Biochemist: The target is the RecA-dependent recombination enhancement nuclease from Oxalobacteraceae: MKRSSTVAEKRHMQRVAEMGCIVCSHIYDHKDTPAQVHHVRVNHGWGRSSHFMTIPLCVEHHTGKTGVHSMGRDEFESLHGYSELRLLEIVQDKLGVN

The starting nanobody, numbered sequentially along its chain, is: QVQLQESGGGLEQPGGSLRLSCATSGVTVSNVPIGWYRQAPGKQRELVATFPDKDKIYYADFVEGRFTISRDNAKNTVYLQMNGLRPEDTAVYYCHARVSTSGARDPIHYWGQGTQVTVSS

The two are predicted to dock like this:
Amino acid sequence: MKRSSTVAEKRHMQRVAEMGCIVCSHIYDHKDTPAQVHHVRVNHGWGRSSHFMTIPLCVEHHTGKTGVHSMGRDEFESLHGYSELRLLEIVQDKLGVN
Amino acid sequence: QVQLQESGGGLEQPGGSLRLSCATSGVTVSNVPIGWYRQAPGKQRELVATFPDKDKIYYADFVEGRFTISRDNAKNTVYLQMNGLRPEDTAVYYCHARVSTSGARDPIHYWGQGTQVTVSS
């Protein structure tokens, strides 16, 4: 399994970043919040590329007080009503990659 | 079926206090994520305070200890006690509940009509 990103993976992550924060826009009706690319860990084995398993999160929802890295997965879902995996599905649906 | 009705807004001076109420029907306030958001003119809606689950409370940083969320399960009502009001607190305040149902992938978000809070400068 190759570990380097392909042109398709880089293009996908650029599209993800350009969406703006999915939590702000989808849950809280805040458009155009600059986003970082967050890799969602799914329960799968080694050798899978995670570059398609990415969601756009602003600093607050990525690493801030209400962000997934600070709260952890369970508390993030409790506060915002969505898991990382569900947000990933929403992002993929919006980008037409399902 | 789910209804949220806010009351208790009004006009206040800086440093003043208001208590907002959200009367609910169609949910049990101890069983759902429920709380308060606000929307100032020209701004997007933002979280103020919420019960994200039955035993936790979350406050936005701008609250700075001035507001207290509480609930009365017997009256099926959620409150926001607002002290130390500032002109920046001027907004429409919305009650919000999030309800998960079996068979649905996403929770349903319910919003009240809002109550206006105005703090003079």
């Amino acid at each position: 399994m190759k570990r380097s990103s392909t042109v398709a993976e880089k293009r996908h992550m650029q599209r993800v970043a350009e969406m703006g924060c999915i939590v702000c826009s989808h849950i809280y009706d805040h458009k155009d919040t600059p986003a970082q690319v967050h890799h969602v860990r799914v329960n799968h084995g080694w050798g899978r590329s995670s570059h398609f398993m990415t969601i756009p999160l602003c600093v607050e929802h990525h690493t801030g007080k209400t962000g997934v890295h600070s709260m952890g997965r369970d508390e993030f879902e409790s506060l915002h009503g969505y898991s990382e995996l569900r947000l990933l599905e929403i992002v993929q649906d919006k980008l037409g990659v399902n | 079926q789910v209804q949220l009705q806010e009351s208790g807004g009004g006009l206040e001076q800086p440093g003043g206090s208001l208590r907002l109420s959200c009367a609910t029907s169609g949910v049990t306030v101890s069983n759902v994520p429920i709380g308060w958001y606000r929307q100032a003119p020209g701004k997007q809606r933002e979280l103020v305070a919420t019960f994200p689950d039955k035993d936790k409370i979350y406050y936005a940083d701008f609250v700075e200890g001035r507001f207290t969320i509480s609930r009365d399960n017997a009256k099926n009502t959620v409150y926001l006690q607002m002290n130390g009001l500032r002109p920046e607190d001027t907004a429409v305040y919305y009650c919000h509940a999030r309800v998960s149902t079996s068979g649905a992938r996403d929770p349903i978000h319910y919003w009240g009509q809002g109550t206006q809070v105005t703090v003079s400068s």

Structural biologist: All the structures and binding outcomes we discuss are computed, not measured.

Biochemist: What does Tyr59Arg/Arg98Ser/Asp106Glu do to the nanobody?

Structural biologist: It is predicted to bind far worse. Originally, Arg98 in CDR3 hydrogen-bonds to the target's backbone at Ser78 and Leu79, while Asp106 forms a salt bridge with target Arg86. Tyr59 has no stable contact. The variant cannot be placed reliably, so disruption of those bonds is only a plausible cause.

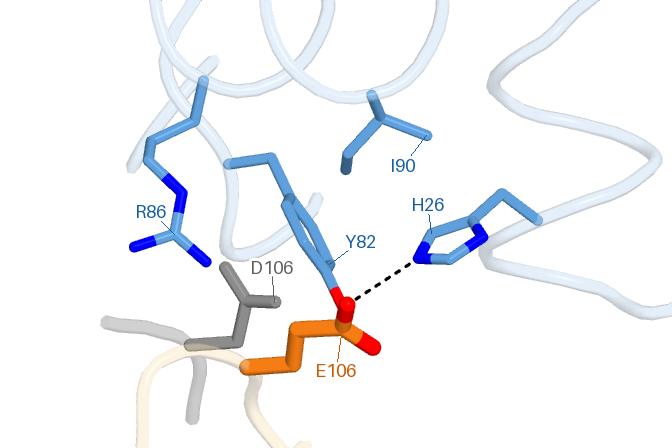
Asp106Glu is shown with the old side chain gray, the new one orange, and target His26, Tyr82, Arg86 and Ile90 blue. Here and below, any dashes link polar atoms that lie close in one sampled model; the text follows the consensus of the predictions, so the two can differ.

Biochemist: And Tyr59Leu/Arg98Gly?

Structural biologist: That underperforms the starting design in silico. Its pose is uncertain, but glycine has no side chain to reach the target backbone as Arg98 does, which may contribute.

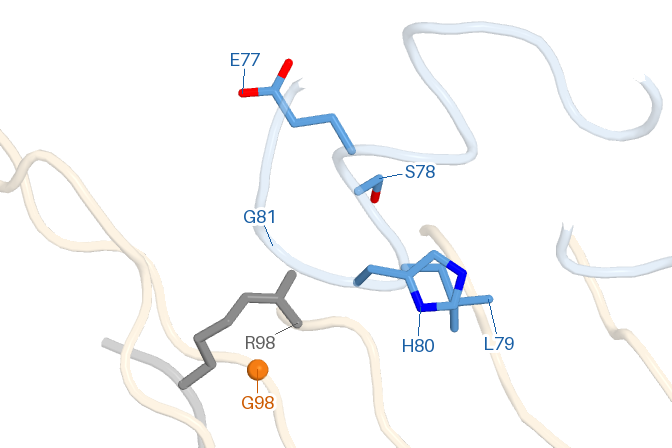
Arg98Gly appears beside target residues Glu77 to Gly81.

Biochemist: How about Asp55Thr/Arg98Tyr?

Structural biologist: It comes out far ahead in the prediction and becomes the current lead. Tyr98 hydrogen-bonds to the backbone of target Glu77 and Ser78 and lies against Ser78, His80 and Gly81. An aromatic ring with a hydroxyl seems suited to covering this helix end. Binder Gln44, Tyr58 and His109 also gain contacts. Position 55 in CDR2 has no lasting partner before or after, though this step cannot separate the two mutations.

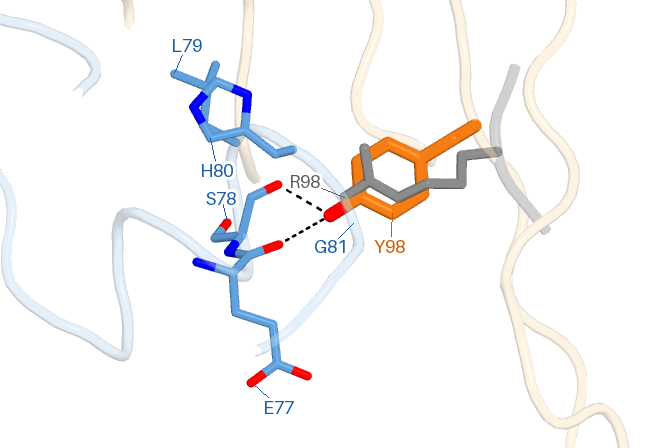
Arg98Tyr is drawn with target Glu77, Ser78, Leu79, His80 and Gly81.

Biochemist: What happens with Arg105His on that background?

Structural biologist: It is inferior by the score. Arg105 in CDR3 forms a salt bridge with target Glu89 and leans on Arg86 despite their like charges. Histidine, shorter and mostly neutral, keeps neither contact, which probably matters here.

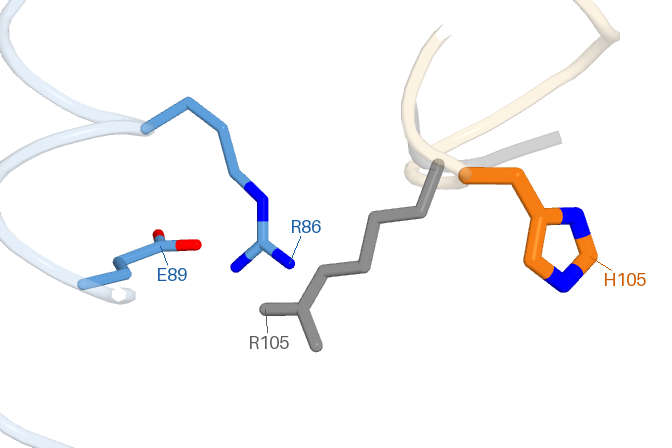
Arg105His is shown near target Arg86 and Glu89.

Biochemist: And Thr50Glu, in CDR2?

Structural biologist: The prediction puts it far behind. Thr50 only grazes target Leu79, and the variant has no dependable pose. I suspect a longer, charged side chain is poorly tolerated beside that hydrophobic leucine.

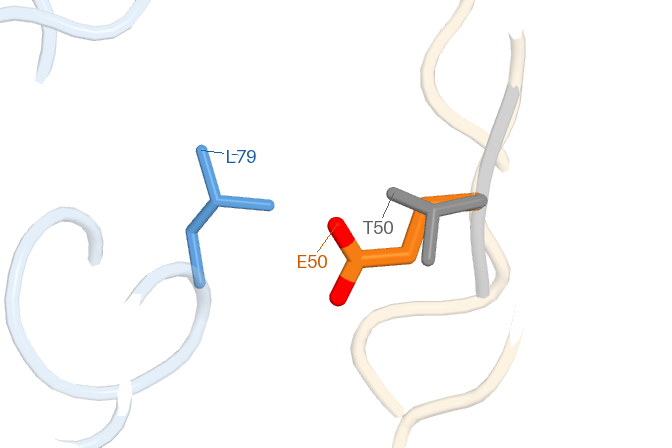
Thr50Glu is overlaid on the earlier pose beside target Leu79.

Biochemist: What about Pro33Ala, in CDR1?

Structural biologist: It is predicted to bind worse. Pro33 brushes target Ser78, whereas alanine has no consistent contact. Binder Tyr98 stops packing against target Ser78, and binder Tyr58 against target Lys65, although CDR3 gains packing elsewhere. Proline's rigidity may help position the surrounding loops.

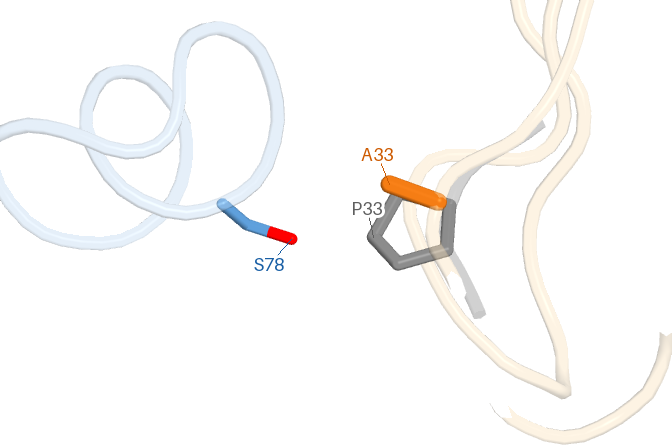
Pro33Ala appears with target Ser78.

Biochemist: How does Pro33Phe/Asp106Leu/Pro107Ala fare?

Structural biologist: By the score, it is far inferior. In the current lead, Asp106 pairs with target Arg86, and Pro107 rests on target Gly81 and Tyr82. Leucine cannot form that salt bridge and alanine offers less surface, but with three mutations and no trustworthy pose, the cause stays open.

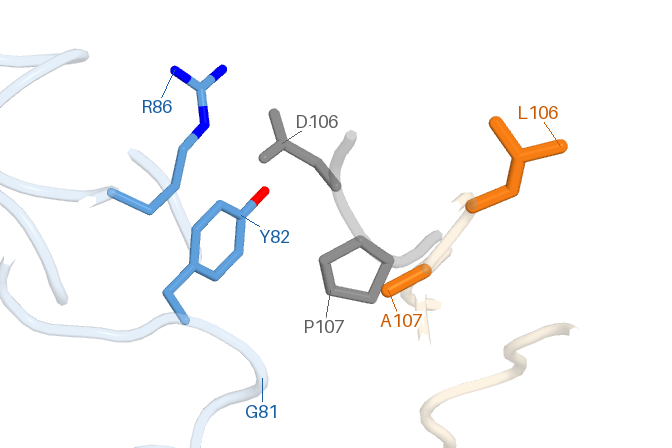
Pro107Ala and Asp106Leu are laid onto the earlier pose near target Gly81, Tyr82 and Arg86.

Biochemist: And Pro52Gly/Asp106Tyr?

Structural biologist: It underperforms heavily in silico. Pro52 sits against target Leu79 and makes a backbone hydrogen bond to Ser78. Glycine may loosen CDR2, while tyrosine removes the charge facing target Arg86. Both explanations are inferences, since no clear binding mode emerges.

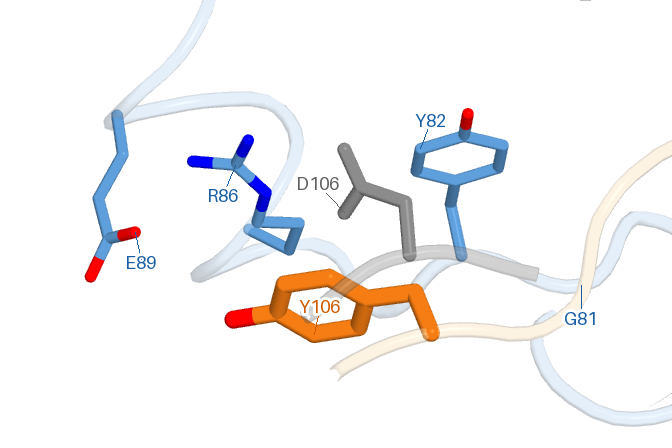
Asp106Tyr is superimposed on the earlier pose with target Gly81, Tyr82, Arg86 and Glu89.

Biochemist: What comes of Lys56Tyr/Tyr58Asp/Pro107Val?

Structural biologist: This step comes out far behind in the prediction. It removes Lys56's salt bridge to target Glu75, the Tyr58 ring against target Lys65 and Thr66, and the proline over target Gly81 and Tyr82. The placement is too uncertain to say what the replacements do.

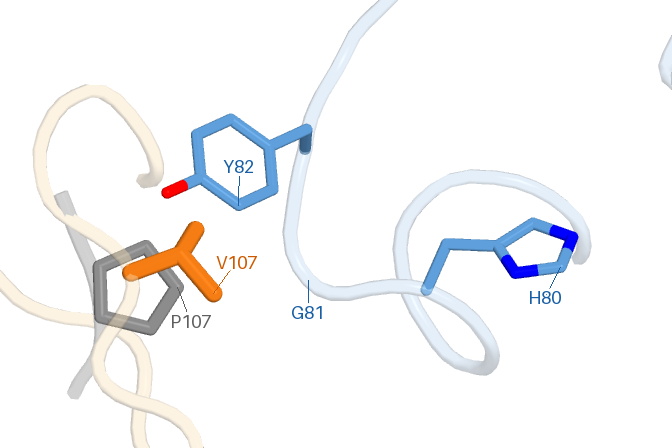
Pro107Val is set on the earlier pose beside target His80, Gly81 and Tyr82.

Biochemist: And Lys56Arg/Tyr98Arg/Arg105Leu?

Structural biologist: It is predicted to bind much worse. Arg56 keeps the bridge to target Glu75 and adds a hydrogen bond to Ser78. Arg98 bonds to the target backbone at Ser78 and Leu79, as at the start. Leu105 touches target Arg86 but cannot pair with Glu89, and binder His109 loses its bond to target His80. Giving up the tyrosine plausibly contributes, though it is not isolated.

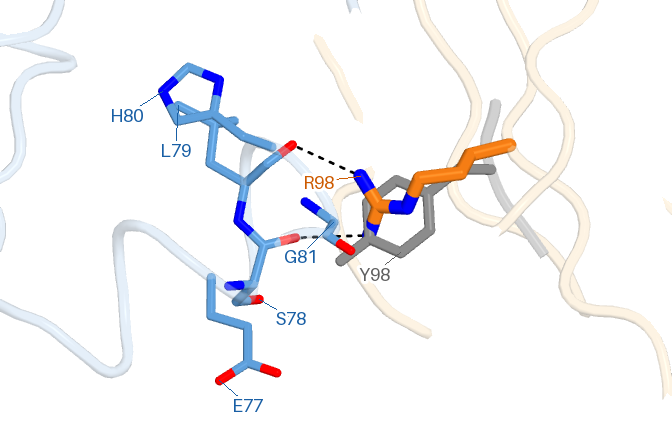
Tyr98Arg is shown along target residues Glu77 to Gly81.

Biochemist: What does Tyr58Arg do alone?

Structural biologist: It underperforms the current lead in silico. Tyr58 lies against target Lys65 and Thr66, but the variant docks differently, with Arg58 bonding to the backbone of target Gly81 and touching Tyr82. A positive charge near target Lys65 might disfavor the original arrangement.

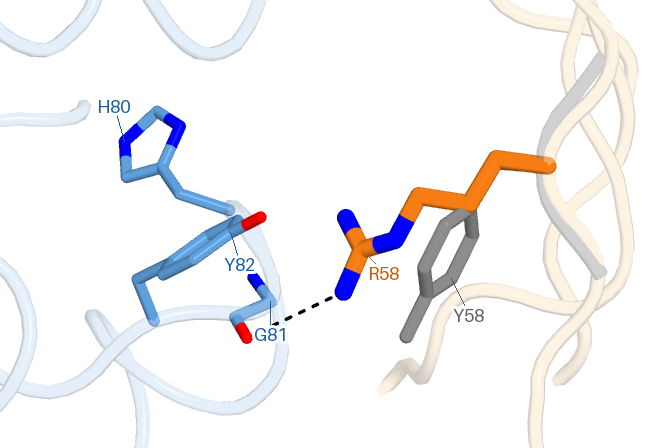
Tyr58Arg appears near target His80, Gly81 and Tyr82, with the old binder laid onto the new pose.

Biochemist: How about His109Leu, in CDR3?

Structural biologist: It is superior by the score and is carried forward. His109 touches target Ile27 and hydrogen-bonds to the backbone of His80. Leucine gives up that bond and nestles against target Ile27 and Tyr82, suggesting that this patch prefers a hydrophobic partner. Meanwhile, binder Gln44 loses its bond to target Thr33, and binder Arg105 its packing against target Arg86.

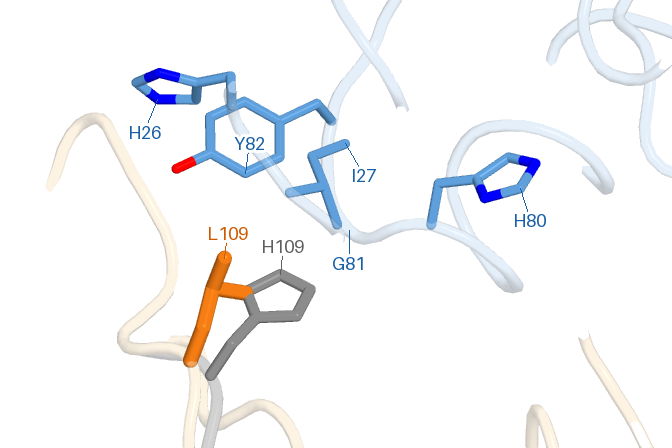
His109Leu is drawn among target His26, Ile27, His80, Gly81 and Tyr82.

Biochemist: And Lys54Pro/Ser100Lys/Ser102Pro?

Structural biologist: It comes out about level in the prediction, so the current lead stays. Binder positions 54, 100 and 102 start without stable contacts, and only Lys100 gains one, a salt bridge with target Glu77. Binder Tyr59 adds a backbone bond to target Lys65. Extra contacts need not bring a net benefit.

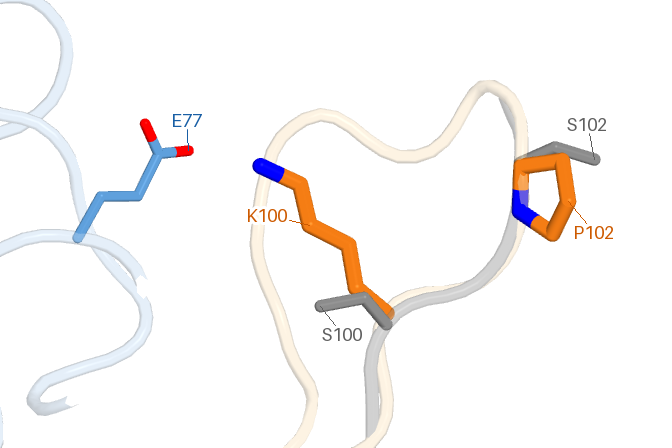
Ser100Lys and Ser102Pro are shown with target Glu77.

Biochemist: What about Lys54Pro/Ser100Lys/Arg105His?

Structural biologist: It roughly ties by the score and is not kept. Lys100 again pairs with target Glu77, His105 loses the bridge to target Glu89, and Pro54 has no regular partner. One bridge may offset the other.

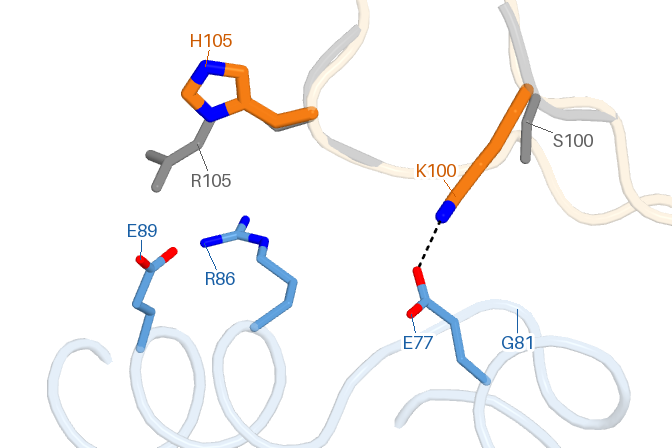
Arg105His and Ser100Lys appear with target Glu77, Gly81, Arg86 and Glu89.

Biochemist: How does Tyr58Pro/Arg105His do?

Structural biologist: It is predicted to bind far worse. In the current lead, Tyr58 now touches target Met71 and hydrogen-bonds to Glu75. Losing that along with Arg105's bridge to target Glu89 may be too much, but there is no credible pose to confirm it.

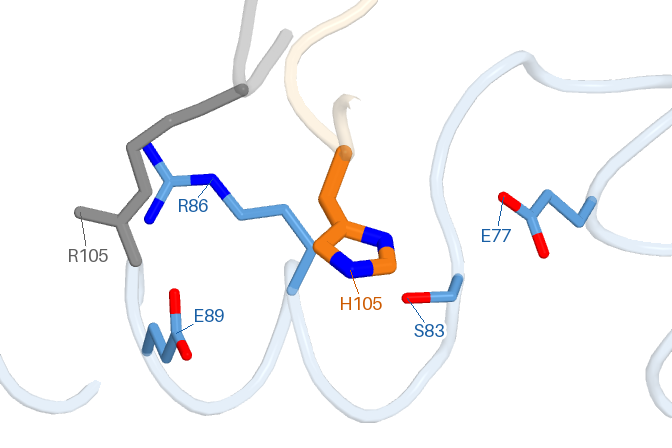
Arg105His is overlaid on the earlier pose near target Glu77, Ser83, Arg86 and Glu89.

Biochemist: And Lys54Pro/Tyr58Pro/Ser100Lys?

Structural biologist: It outperforms the current lead in silico and replaces it. None of the three new residues holds a contact with the target, even Lys100. Binder Gln44 gains packing against target Cys24, and binder Lys56 against target Glu75, while Tyr98 loses its bond to target Glu77. These contacts do not readily explain the gain, and Pro58's effect seems to depend on the accompanying mutations.

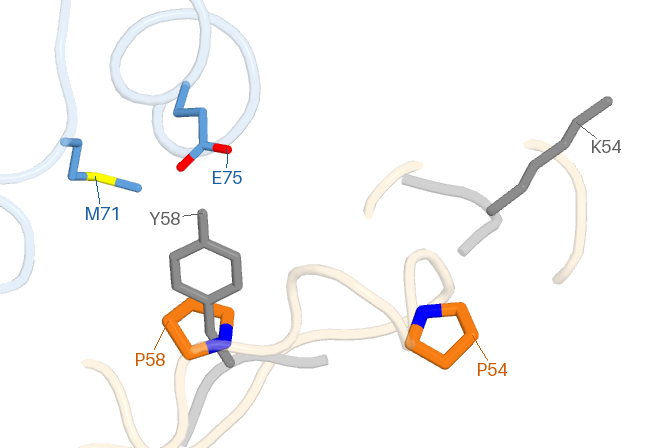
Tyr58Pro and Lys54Pro are drawn with target Met71 and Glu75.

Biochemist: What does Thr101Tyr do?

Structural biologist: It is predicted to bind about equally well and is not adopted. Neither side chain at this CDR3 position engages the target consistently.

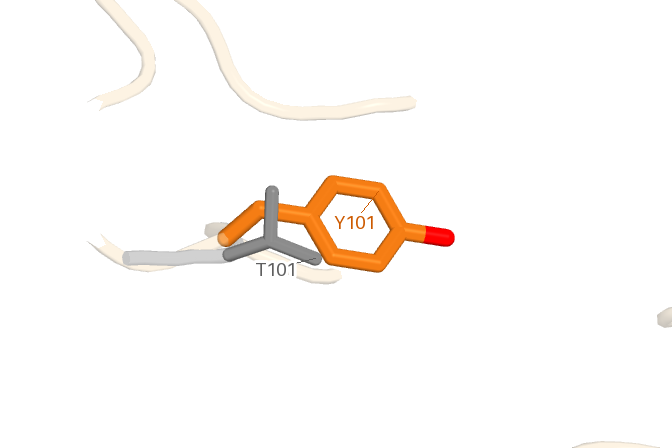
Thr101Tyr is shown with no target residue near enough to draw.

Biochemist: And Lys56Tyr/Tyr98Gln/Pro107Gln?

Structural biologist: That is far inferior by the score. It removes the charge paired with target Glu75 and both rings resting on target Gly81. Flexible, polar glutamines probably cover that surface poorly, although the variant's pose is unresolved.

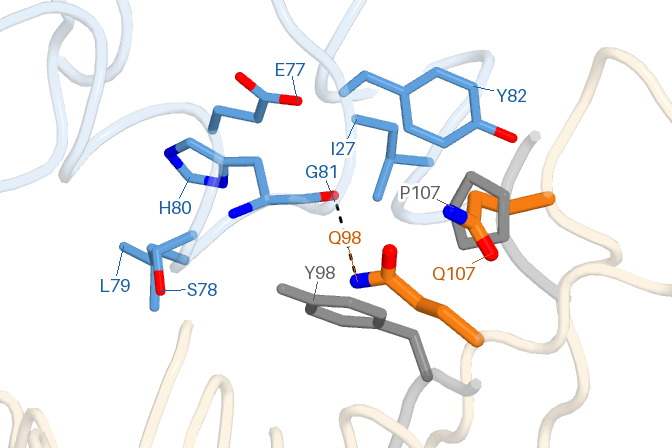
Tyr98Gln and Pro107Gln are laid onto the earlier pose near target Ile27 and Glu77 to Tyr82.

Biochemist: Which design is best overall?

Structural biologist: The one carrying Lys54Pro/Asp55Thr/Tyr58Pro/Arg98Tyr/Ser100Lys/His109Leu, which comes out far ahead of the start in the prediction and has a confidently modelled interface.

Its sequence is: QVQLQESGGGLEQPGGSLRLSCATSGVTVSNVPIGWYRQAPGKQRELVATFPDPTKIPYADFVEGRFTISRDNAKNTVYLQMNGLRPEDTAVYYCHAYVKTSGARDPILYWGQGTQVTVSS

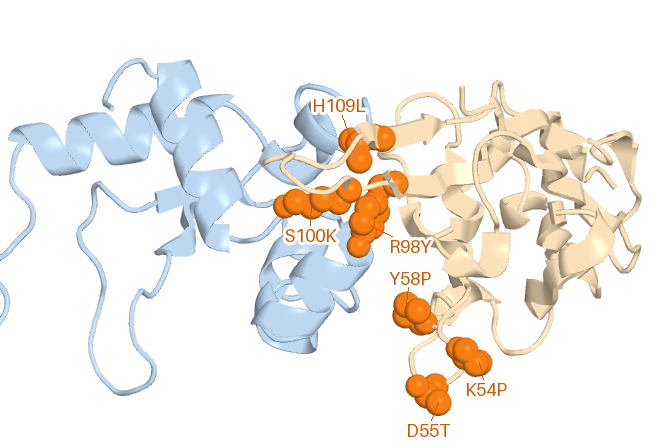
The final complex shows the target in pale blue, the binder in pale orange, and side chains that differ from the start as orange spheres.

Biochemist: So what does this target want from a binder?

Structural biologist: The predictions favor a CDR3 that covers target Ser78 to Tyr82. That means tyrosine at binder position 98 for packing and backbone hydrogen bonding, proline at 107, and a hydrophobic leucine at 109 against target Ile27 and Tyr82. Around these, they favor Lys56 opposite target Glu75, Asp106 opposite target Arg86, and arginine at 105, although its bridge to target Glu89 is absent from the final model. The evidence for 56, 98, 106 and 107 comes only from combined mutations.

The unchanged framework also takes part: Tyr37 and Trp111 meet target Tyr28, Gln39 and Gln44 meet target His30, Leu47 touches target Leu79, and Asp61 pairs with target Lys65.

In the binder, the predictions argue against glutamate at 50, arginine at 58, replacing Pro33, and stripping several charged or ring contacts at once.